The target is a heme NO binding protein from Flavobacteriia, a member of a family that senses nitric oxide through a bound heme. The site addressed here spans a helical face, with the loop beside it, and the exposed edge of a beta sheet. The binder is a nanobody of 126 residues. Nothing here comes from a binding experiment: structures and outcomes alike are computed.

Target sequence: MKGIVFTEFLQMVEDAHDYELVDQIINDVDPESEGVYTAVGTYSHTEIVALVVAYAQRSEQEVGEVLRKFGHHLLMVFHKSYPEFFEPNPTAFDLFSSIDNYIHIEVAKLYPDAELPRFEINKKTSGEMVMTYTSERKMSDLALGLIEKTLEHYKEDANIQRDFLNEDGSLVRFTITAQ

Starting nanobody: QVQLVESGGGLVQAGDSLRLSCAASGRIDILFAMAWFRQAPGKEREFVAAIELKSNVSYYADSVRGRFTISKDNAKNTVNLRMNSLKSEDTAIYYCAARKKGSYYYLYGPDDYDYWGQGTQVTVSS

Modelled complex:
């Protein structure tokens, strides 16, 4: 897991609260990094999960709720840092269609060790998109947050159906219907 | 605690539509999601649909996808199930269920729900 994920997560916590809560979360986890992250560094996936859990506990939120908010934060970061992912995509559905065949390819060049989810496009029309999320990291709540914020960024109203196709959350179908 | 009261069940013919409602009362602030389950005679209780109370996210069983629509009315603390193109195999007792805030990665099992209504009968004749 690249350090930018950690620094942006902790930045989200500081923005919503203060640096004291950030320090408390780091102390709760007692991470191997000692809470010192660089954007280009590589750190354990279990460490980001532990930070998410610690924040959820102290803020009295569910883990999924925290991941969803983090997805909202990350989309804003991606838009600022990688405007070239957005420029060729005039709609949210166009952006979603480019995830596996463009965006993840570019991310893999920057972060060769990244474990990226798969997004298979099952259906795309002007009014409906069906895509299947596959990941051993089981972070469909983060994916959902990114989807929600993308729709907001493009100012597109939509209903979202999320279907867990297996019990462990590694295979999830999103159906997005324009309103 | 939380009380759930279903309404809208009845006898209809195949191809008809029907609307179920579930009114929630009590500690609604602790709820993450509300759902519909159904149980036909001699079968296990099966998931039908669920909706998150504070978002636009919904969930459907494959057997009802495209025919049933779950919706919410937060002003009345109700969740509705509009059932279109009803089939004889939709005949069941329909139960409203609610889940407290917590782990919510898998909303399809009845064991994941904390509160249950008494059920309303839906019968679809051919």
């Amino acid at each position: 897991m690249k350090g930018i994920v950690f620094t942006e997560f902790l930045q989200m916590v500081e923005d919503a609260h203060d640096y004291e809560l950030v320090d408390q979360i780091i102390n709760d986890v007692d991470p191997e990094s000692e809470g010192v992250y660089t954007a280009v560094g590589t750190y354990s996936h279990t460490e980001i999960v532990a930070l998410v859990v610690a924040y959820a506990q102290r803020s009295e939120q569910e883990v999924g709720e925290v991941l969803r908010k983090f997805g909202h934060h990350l989309l804003m970061v991606f838009h600022k840092s990688y405007p070239e992912f957005f420029e060729p995509n005039p709609t949210a559905f166009d952006l979603f269609s480019s995830i596996d065949n463009y965006i993840h390819i570019e991310v893999a060049k920057l972060y060769p060790d990244a474990e990226l989810p798969r997004f298979e496009i099952n259906k795309k029309t002007s009014g409906e998109m069906v895509m299947t999320y596959t990941s051993e990291r089981k972070m469909s709540d983060l994916a959902l947050g990114l989807i929600e914020k993308t729709l907001e960024h493009y100012k597109e109203d939509a209903n979202i159906q999320r279907d867990f196709l297996n019990e462990d959350g590694s295979l999830v179908r999103f159906t997005i219907t324009a309103q | 605690q939380v009380q759930l009261v279903e309404s809208g069940g009845g006898l209809v013919q195949a191809g008809d539509s029907l609307r179920l409602s579930c009114a929630a009362s009590g500690r609604i602030d602790i709820l993450f999601a509300m759902a519909w389950f159904r149980q036909a005679p001699g079968k296990e209780r099966e998931f039908v649909a669920a909706i998150e109370l504070k978002s636009n996210v919904s969930y459907y069983a494959d057997s009802v996808r495209g025919r049933f629509t779950i919706s919410k009315d937060n002003a009345k603390n109700t969740v509705n199930l509009r059932m279109n193109s009803l089939k004889s195999e939709d005949t069941a007792i329909y139960y409203c269920a609610a889940r407290k805030k917590g782990s919510y990665y898998y909303l399809y099992g009845p064991d994941d729900y904390d509160y249950w209504g008494q059920g309303t009968q839906v019968t679809v004749s051919s």

Residues are numbered sequentially along each chain, not by an antibody scheme, and every mutation is in the nanobody. In the starting model, N56 and S58 of CDR2 pair backbone to backbone with the target strand carrying I160 and R162. Nearby, binder E52 forms salt bridges with target R68 and R162, while CDR3 reaches across target E62, G64, E65, D141 and F164. Each trial is compared with the working design, the best one so far.

## Trial 1: E52D/S58M

With E52D/S58M, computed binding goes down sharply, and both mutations are dropped. The model cannot place the variant reliably, so only the old contacts offer clues. Aspartate keeps the charge of binder E52 but is one carbon shorter, and may not reach target R68 and R162. Methionine puts a long, flexible side chain where CDR2 pairs with target I160 and R162. Either could be responsible.

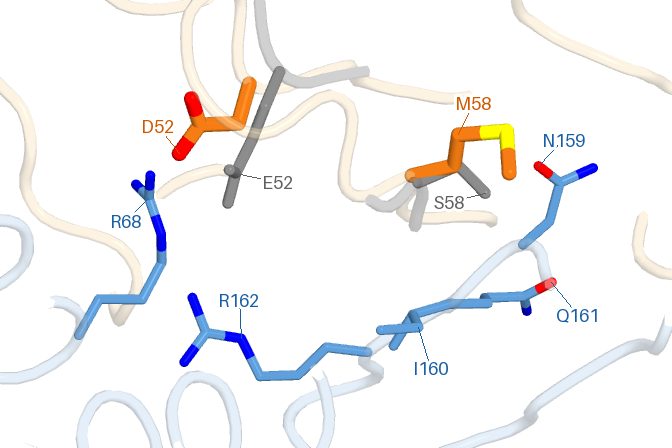
E52D and S58M near target R68 and N159 to R162, with old side chains gray, new ones orange and target residues blue. Throughout, dashed lines are the polar contacts of just the one model drawn; the text counts only contacts that most of the models share.

## Trial 2: Y59W/K101H

Y59W/K101H ranks far lower, leaving the starting sequence as the working design. Y59 in CDR2 lies against target R162 and hydrogen bonds to it, whereas K101 in CDR3 only grazes target E62. The variant has no dependable pose. Tryptophan is the likelier cause, since it is bulkier than tyrosine and lacks the hydroxyl.

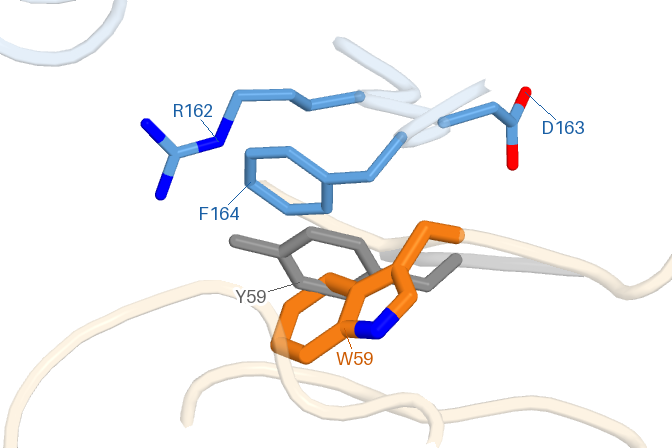
Y59W beside target R162, D163 and F164.

## Trial 3: S58T/Y106G

The calculation disfavors S58T/Y106G, and the pair is set aside. No clear binding mode emerges. Threonine should still allow the backbone pairing of binder S58, but glycine removes the CDR3 ring that rests on target F164 and loosens the loop, making it the more plausible source of the loss.

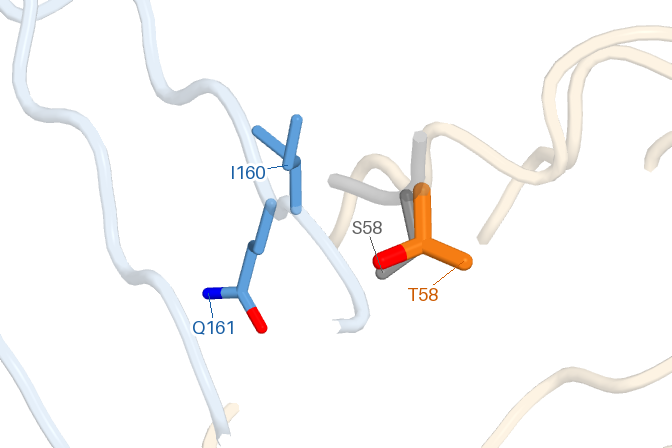
S58T next to target I160 and Q161.

## Trial 4: K101H/L107I

K101H/L107I ranks higher, and both CDR3 mutations enter the working design. Histidine brushes target E62 just as lysine does, and position 107 has no lasting target contact with either side chain. These contacts do not explain the gain. The result does add to the suspicion that Y59W causes the trouble in trial 2.

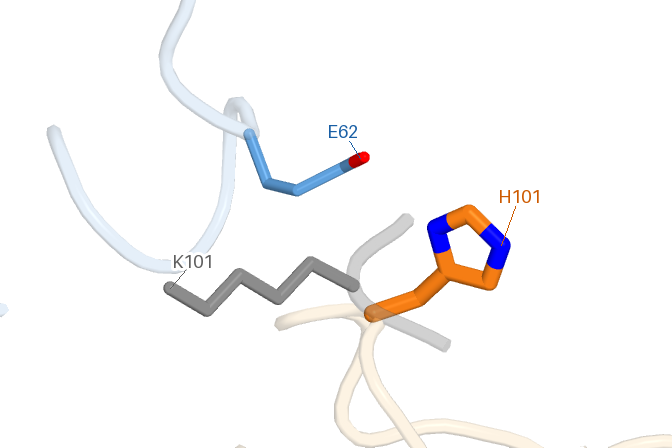
K101H near target E62.

## Trial 5: Y104N/Y108W

Y104N/Y108W is predicted to be harmful and is not kept. In the working design, Y104 of CDR3 spreads over target G64, R68, D141, R162 and F164, with a hydrogen bond to R68. Asparagine bonds to D141 and R162 instead, but its packing shrinks to R162 and F164. At binder position 108, tryptophan still leans on target F164 but loses the tyrosine's hydrogen bond to that residue's backbone. The new polar contacts apparently do not repay these losses.

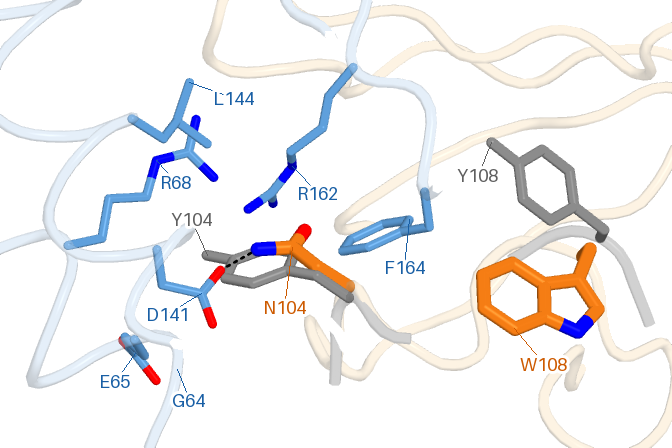
Y104N and Y108W among target G64, R68, D141, R162 and F164.

## Trial 6: S55A/S58T

Computed binding goes up with S55A/S58T, and both mutations are carried forward. Alanine gives up the hydrogen bond from binder S55 to target R68. T58 preserves the backbone pairing with target I160 and R162 and adds a hydrogen bond to N159. Binder N56 also settles against N159 and bonds to it, while binder V57 eases away from target L144.

Beta-branched threonine suits an extended strand, so firmer pairing along the sheet edge is a reasonable reading, although neither mutation is tested alone.

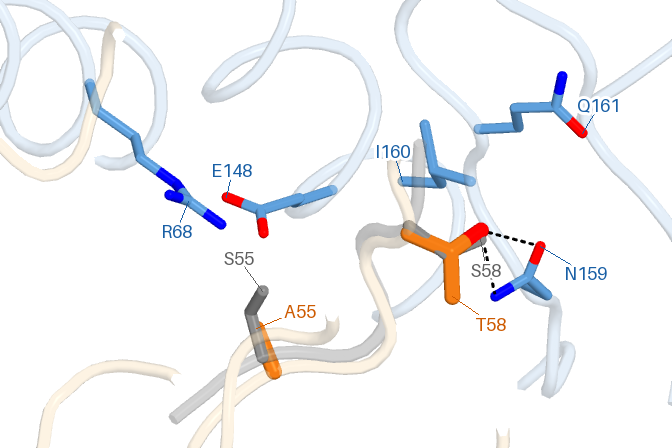
S55A and S58T with target R68, E148, N159, I160 and Q161.

## Trial 7: Y104G/Y105K

Y104G/Y105K makes the nanobody more likely to bind, by the model, and joins the working design. By this stage both CDR3 tyrosines make only glancing contacts, Y104 with target G64 and R68, and Y105 with target F164. G104 also touches little, but K105 lies against F164, and the backbone of binder S103 gains a hydrogen bond to target E62.

Lysine's hydrocarbon stem can cover an aromatic ring, and glycine may let the loop resettle. Y104 has much less to lose here than in trial 5, so a residue's role needs rereading as the design changes.

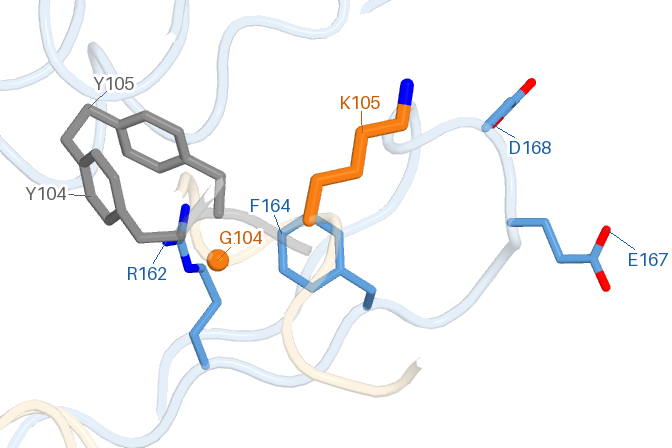
Y104G and Y105K near target R162, F164, E167 and D168, with the old binder laid onto the new pose.

## Trial 8: F32E/G104M

F32E/G104M is predicted to be harmless but no real help, so the working design stays as it is. F32 in CDR1 only skims target R68, and glutamate finds no steady partner despite the opposite charge. Binder M104 and Y59 gain packing against target F164, and binder E52 regains a salt bridge to target R162. Meanwhile, the bond from binder S103 to target E62 disappears. The gains and losses may simply cancel.

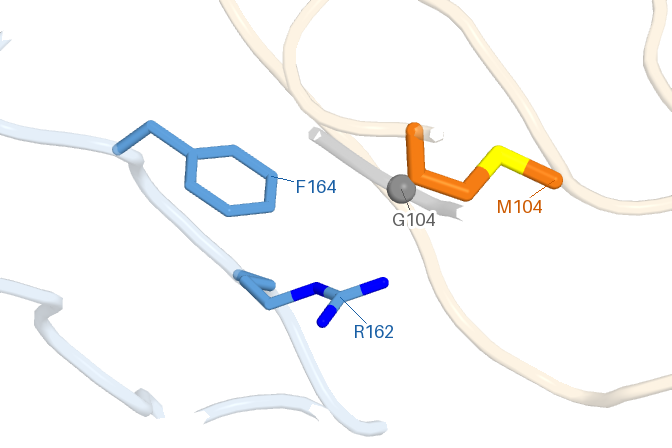
G104M beside target R162 and F164.

## Trial 9: Y59P/R99G

The calculation strongly disfavors Y59P/R99G, and neither mutation is retained. The variant cannot be positioned with confidence. Proline removes the ring and hydroxyl that engage target R162, and may distort the end of the CDR2 strand. Glycine removes the CDR3 arginine that forms a salt bridge with target E62. Both losses could contribute.

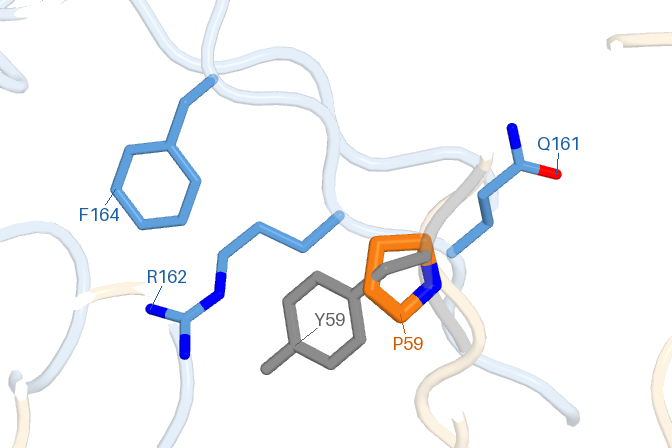
Y59P near target Q161, R162 and F164, with the variant laid onto the earlier design's pose.

## Trial 10: R99Y/G102Y

R99Y/G102Y is predicted to be helpful, and the working design takes up both. Where binder G102 hardly reaches the target, tyrosine fits against E62, G64, E65, R68 and D141 and hydrogen bonds to D141. Binder K105 also gains a bond to the backbone of target E167.

Y99 makes no stable contact, so the salt bridge to target E62 is lost, as is the bond from binder S103 to that residue. The new ring's broad coverage of the helical face probably outweighs both. Since the salt bridge appears dispensable here, proline looks the likelier culprit in trial 9.

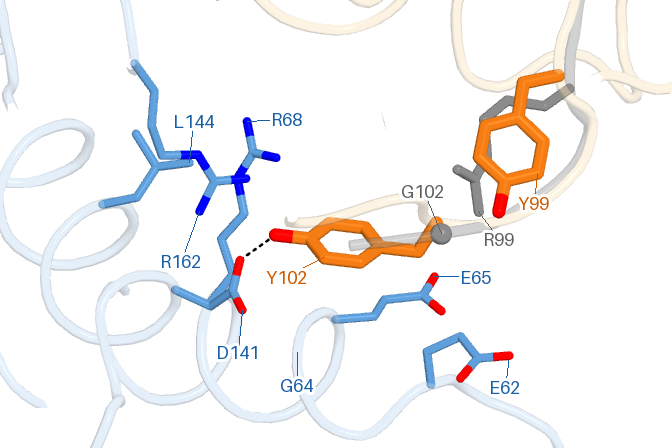
R99Y and G102Y with target E62, G64, E65, R68 and D141.

## Trial 11: Y59F/G104S

Y59F/G104S sends computed binding far down and is discarded. There is no trustworthy pose to inspect. Phenylalanine keeps the ring of binder Y59 but lacks the hydroxyl, which suggests that the hydrogen bond to target R162 matters. Serine may add to the harm by restricting a CDR3 backbone that glycine leaves free.

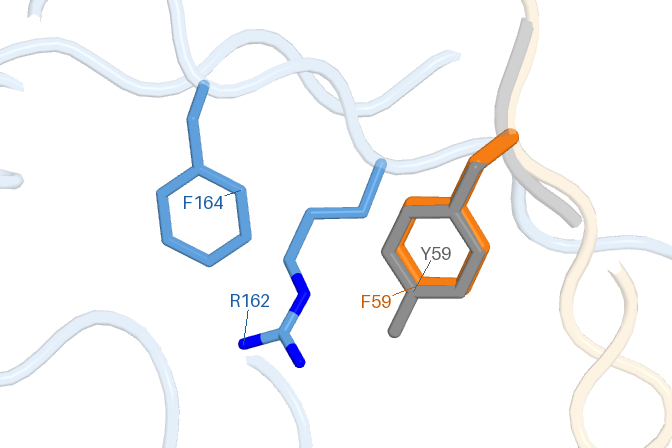
Y59F beside target R162 and F164, with the variant laid onto the earlier design's pose.

## Trial 12: N56I/G104S

N56I/G104S ranks lower and is not adopted. I56 keeps the backbone pairing with target I160 and rests against A158 and I160, while binder V57 returns to target L144. However, the nonpolar side chain cannot replace asparagine's hydrogen bonds to target A158 and N159.

In CDR3, S104 has no steady contact, Y102 loses its packing against target D141, and K105 lets go of target F164 and E167. Either loop could account for the decline. Because G104S appears here with a milder penalty, Y59F probably contributes much of the damage in trial 11.

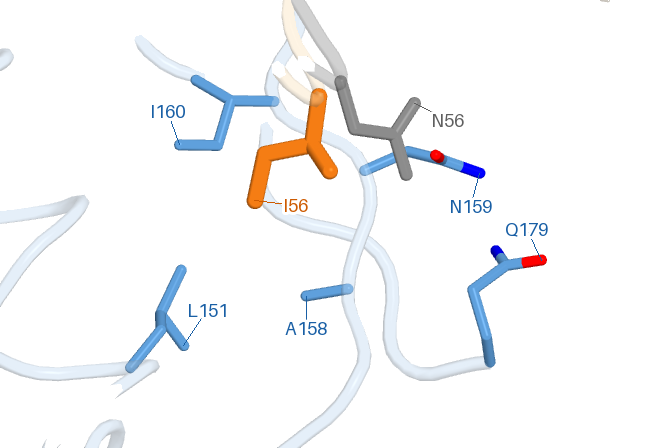
N56I among target L151, A158, N159, I160 and Q179.

## Trial 13: Y102W/K105R

By the model, the Y102W/K105R variant is less likely to bind, and the working design is unchanged. W102 contacts target E62 and E65 but gives up G64, R68 and D141, including the hydrogen bond. R105 stays on target F164 without bonding to the backbone of E167. Each mutation preserves a chemical class, yet the larger side chains seem to miss the geometry these bonds require.

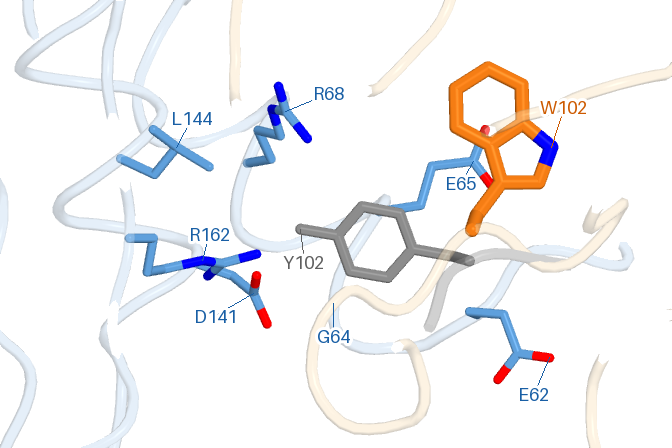
Y102W near target E62, G64, E65, R68 and D141.

## Trial 14: Y102M/Y108R

Computed binding goes down with Y102M/Y108R, so both tyrosines stay. M102 reaches target E62 and E65, bonding to E62 through its backbone, but leaves G64, R68 and D141. R108 keeps only a faint contact with target F164, and binder K105 loses both F164 and E167. Binder Y59 picks up some packing on F164, apparently too little to offset a CDR3 loosened in two places.

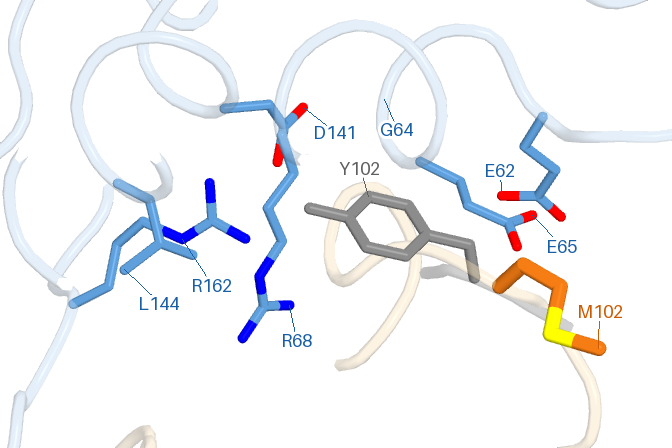
Y102M near target E62, G64, E65, R68 and D141.

## Trial 15: Y59Q/G104M

Y59Q/G104M ranks far lower and is left behind. Although glutamine can form hydrogen bonds, Q59 scarcely meets target R162, and M104 lies against that arginine instead. Binder Y102 loses its packing on target D141, and binder K105 detaches from target F164 and E167. G104M belongs to a neutral pair in trial 8, albeit in an earlier design, so the loss of Y59 is the stronger suspect.

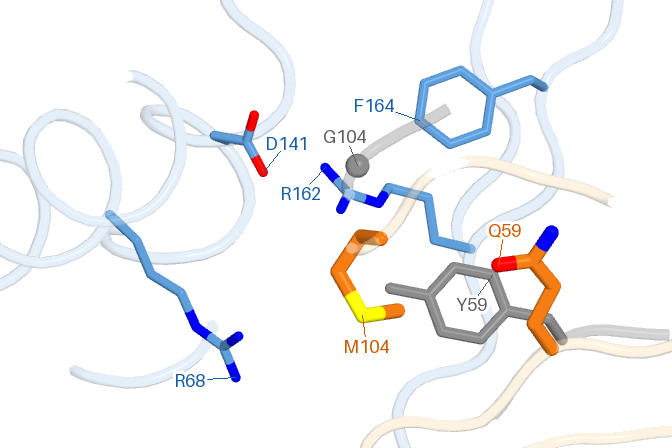
Y59Q and G104M with target R68, D141, R162 and F164.

## Trial 16: V57G/Y102V

V57G/Y102V is predicted to be very harmful, and neither mutation is kept. The model finds no convincing arrangement. Binder V57 has only light target contacts, but glycine there could slacken the CDR2 strand between N56 and T58. Valine at binder position 102 is probably too short to cover the helical face, and has no hydroxyl for target D141.

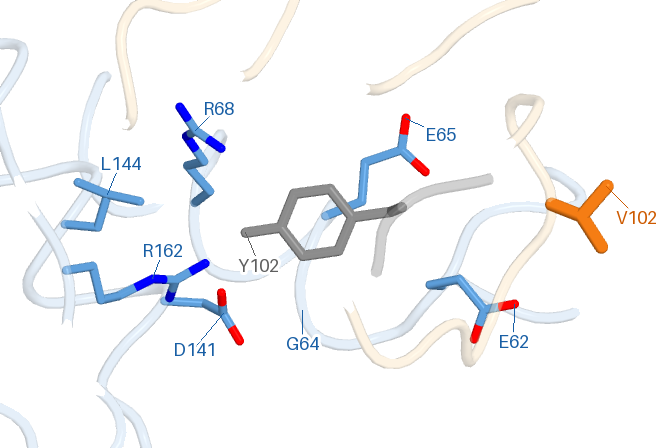
Y102V near target E62, G64, E65, R68 and D141, with the variant laid onto the earlier design's pose.

## The final design

The best design overall comes from trial 10 and ranks far higher than the start, with a confidently predicted interface. It carries S55A/S58T/R99Y/K101H/G102Y/Y104G/Y105K/L107I.

Final nanobody: QVQLVESGGGLVQAGDSLRLSCAASGRIDILFAMAWFRQAPGKEREFVAAIELKANVTYYADSVRGRFTISKDNAKNTVNLRMNSLKSEDTAIYYCAAYKHYSGKYIYGPDDYDYWGQGTQVTVSS

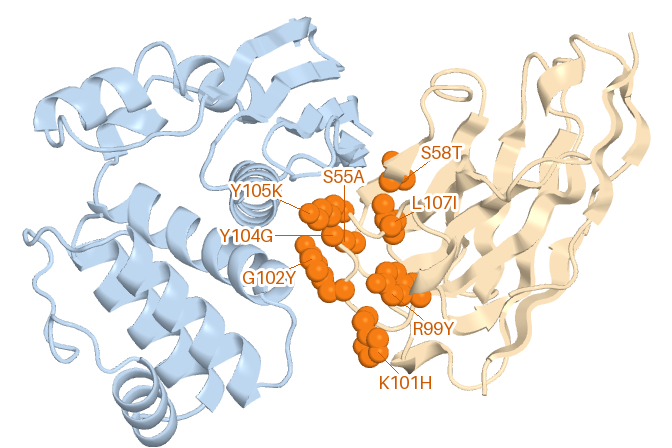
The final complex, with the target pale blue, the binder pale orange and side chains that differ from the start as orange spheres.

## What this target wants

The predictions favor a CDR2 strand paired with the target's sheet edge at I160 and R162, with asparagine at binder position 56 and threonine at 58 adding hydrogen bonds to target N159. Around this strand, binder E52 and R65 form salt bridges with target R68 and D163 respectively, and binder Y60 rests on target Q161.

They also favor tyrosines that both pack and hydrogen bond: binder Y59 on target R162, Y102 on the helical face at D141, and Y108 at F164. Lysine at binder position 105 likewise does two jobs, covering target F164 and bonding to the backbone of E167. Glycine is the preferred neighbor at 104, where neither serine variant fares well.

Because mutations come in pairs, individual roles remain inferences. The clearest warning is against replacing binder Y59, since every variant that does so ranks far lower. The calculation also disfavors pairs that replace Y102 or Y108, make position 56 nonpolar, shorten E52, or put glycine at 57 or 106. At this site, the predictions favor side chains that combine a close fit with a well-placed hydrogen bond, and extra bulk is no substitute.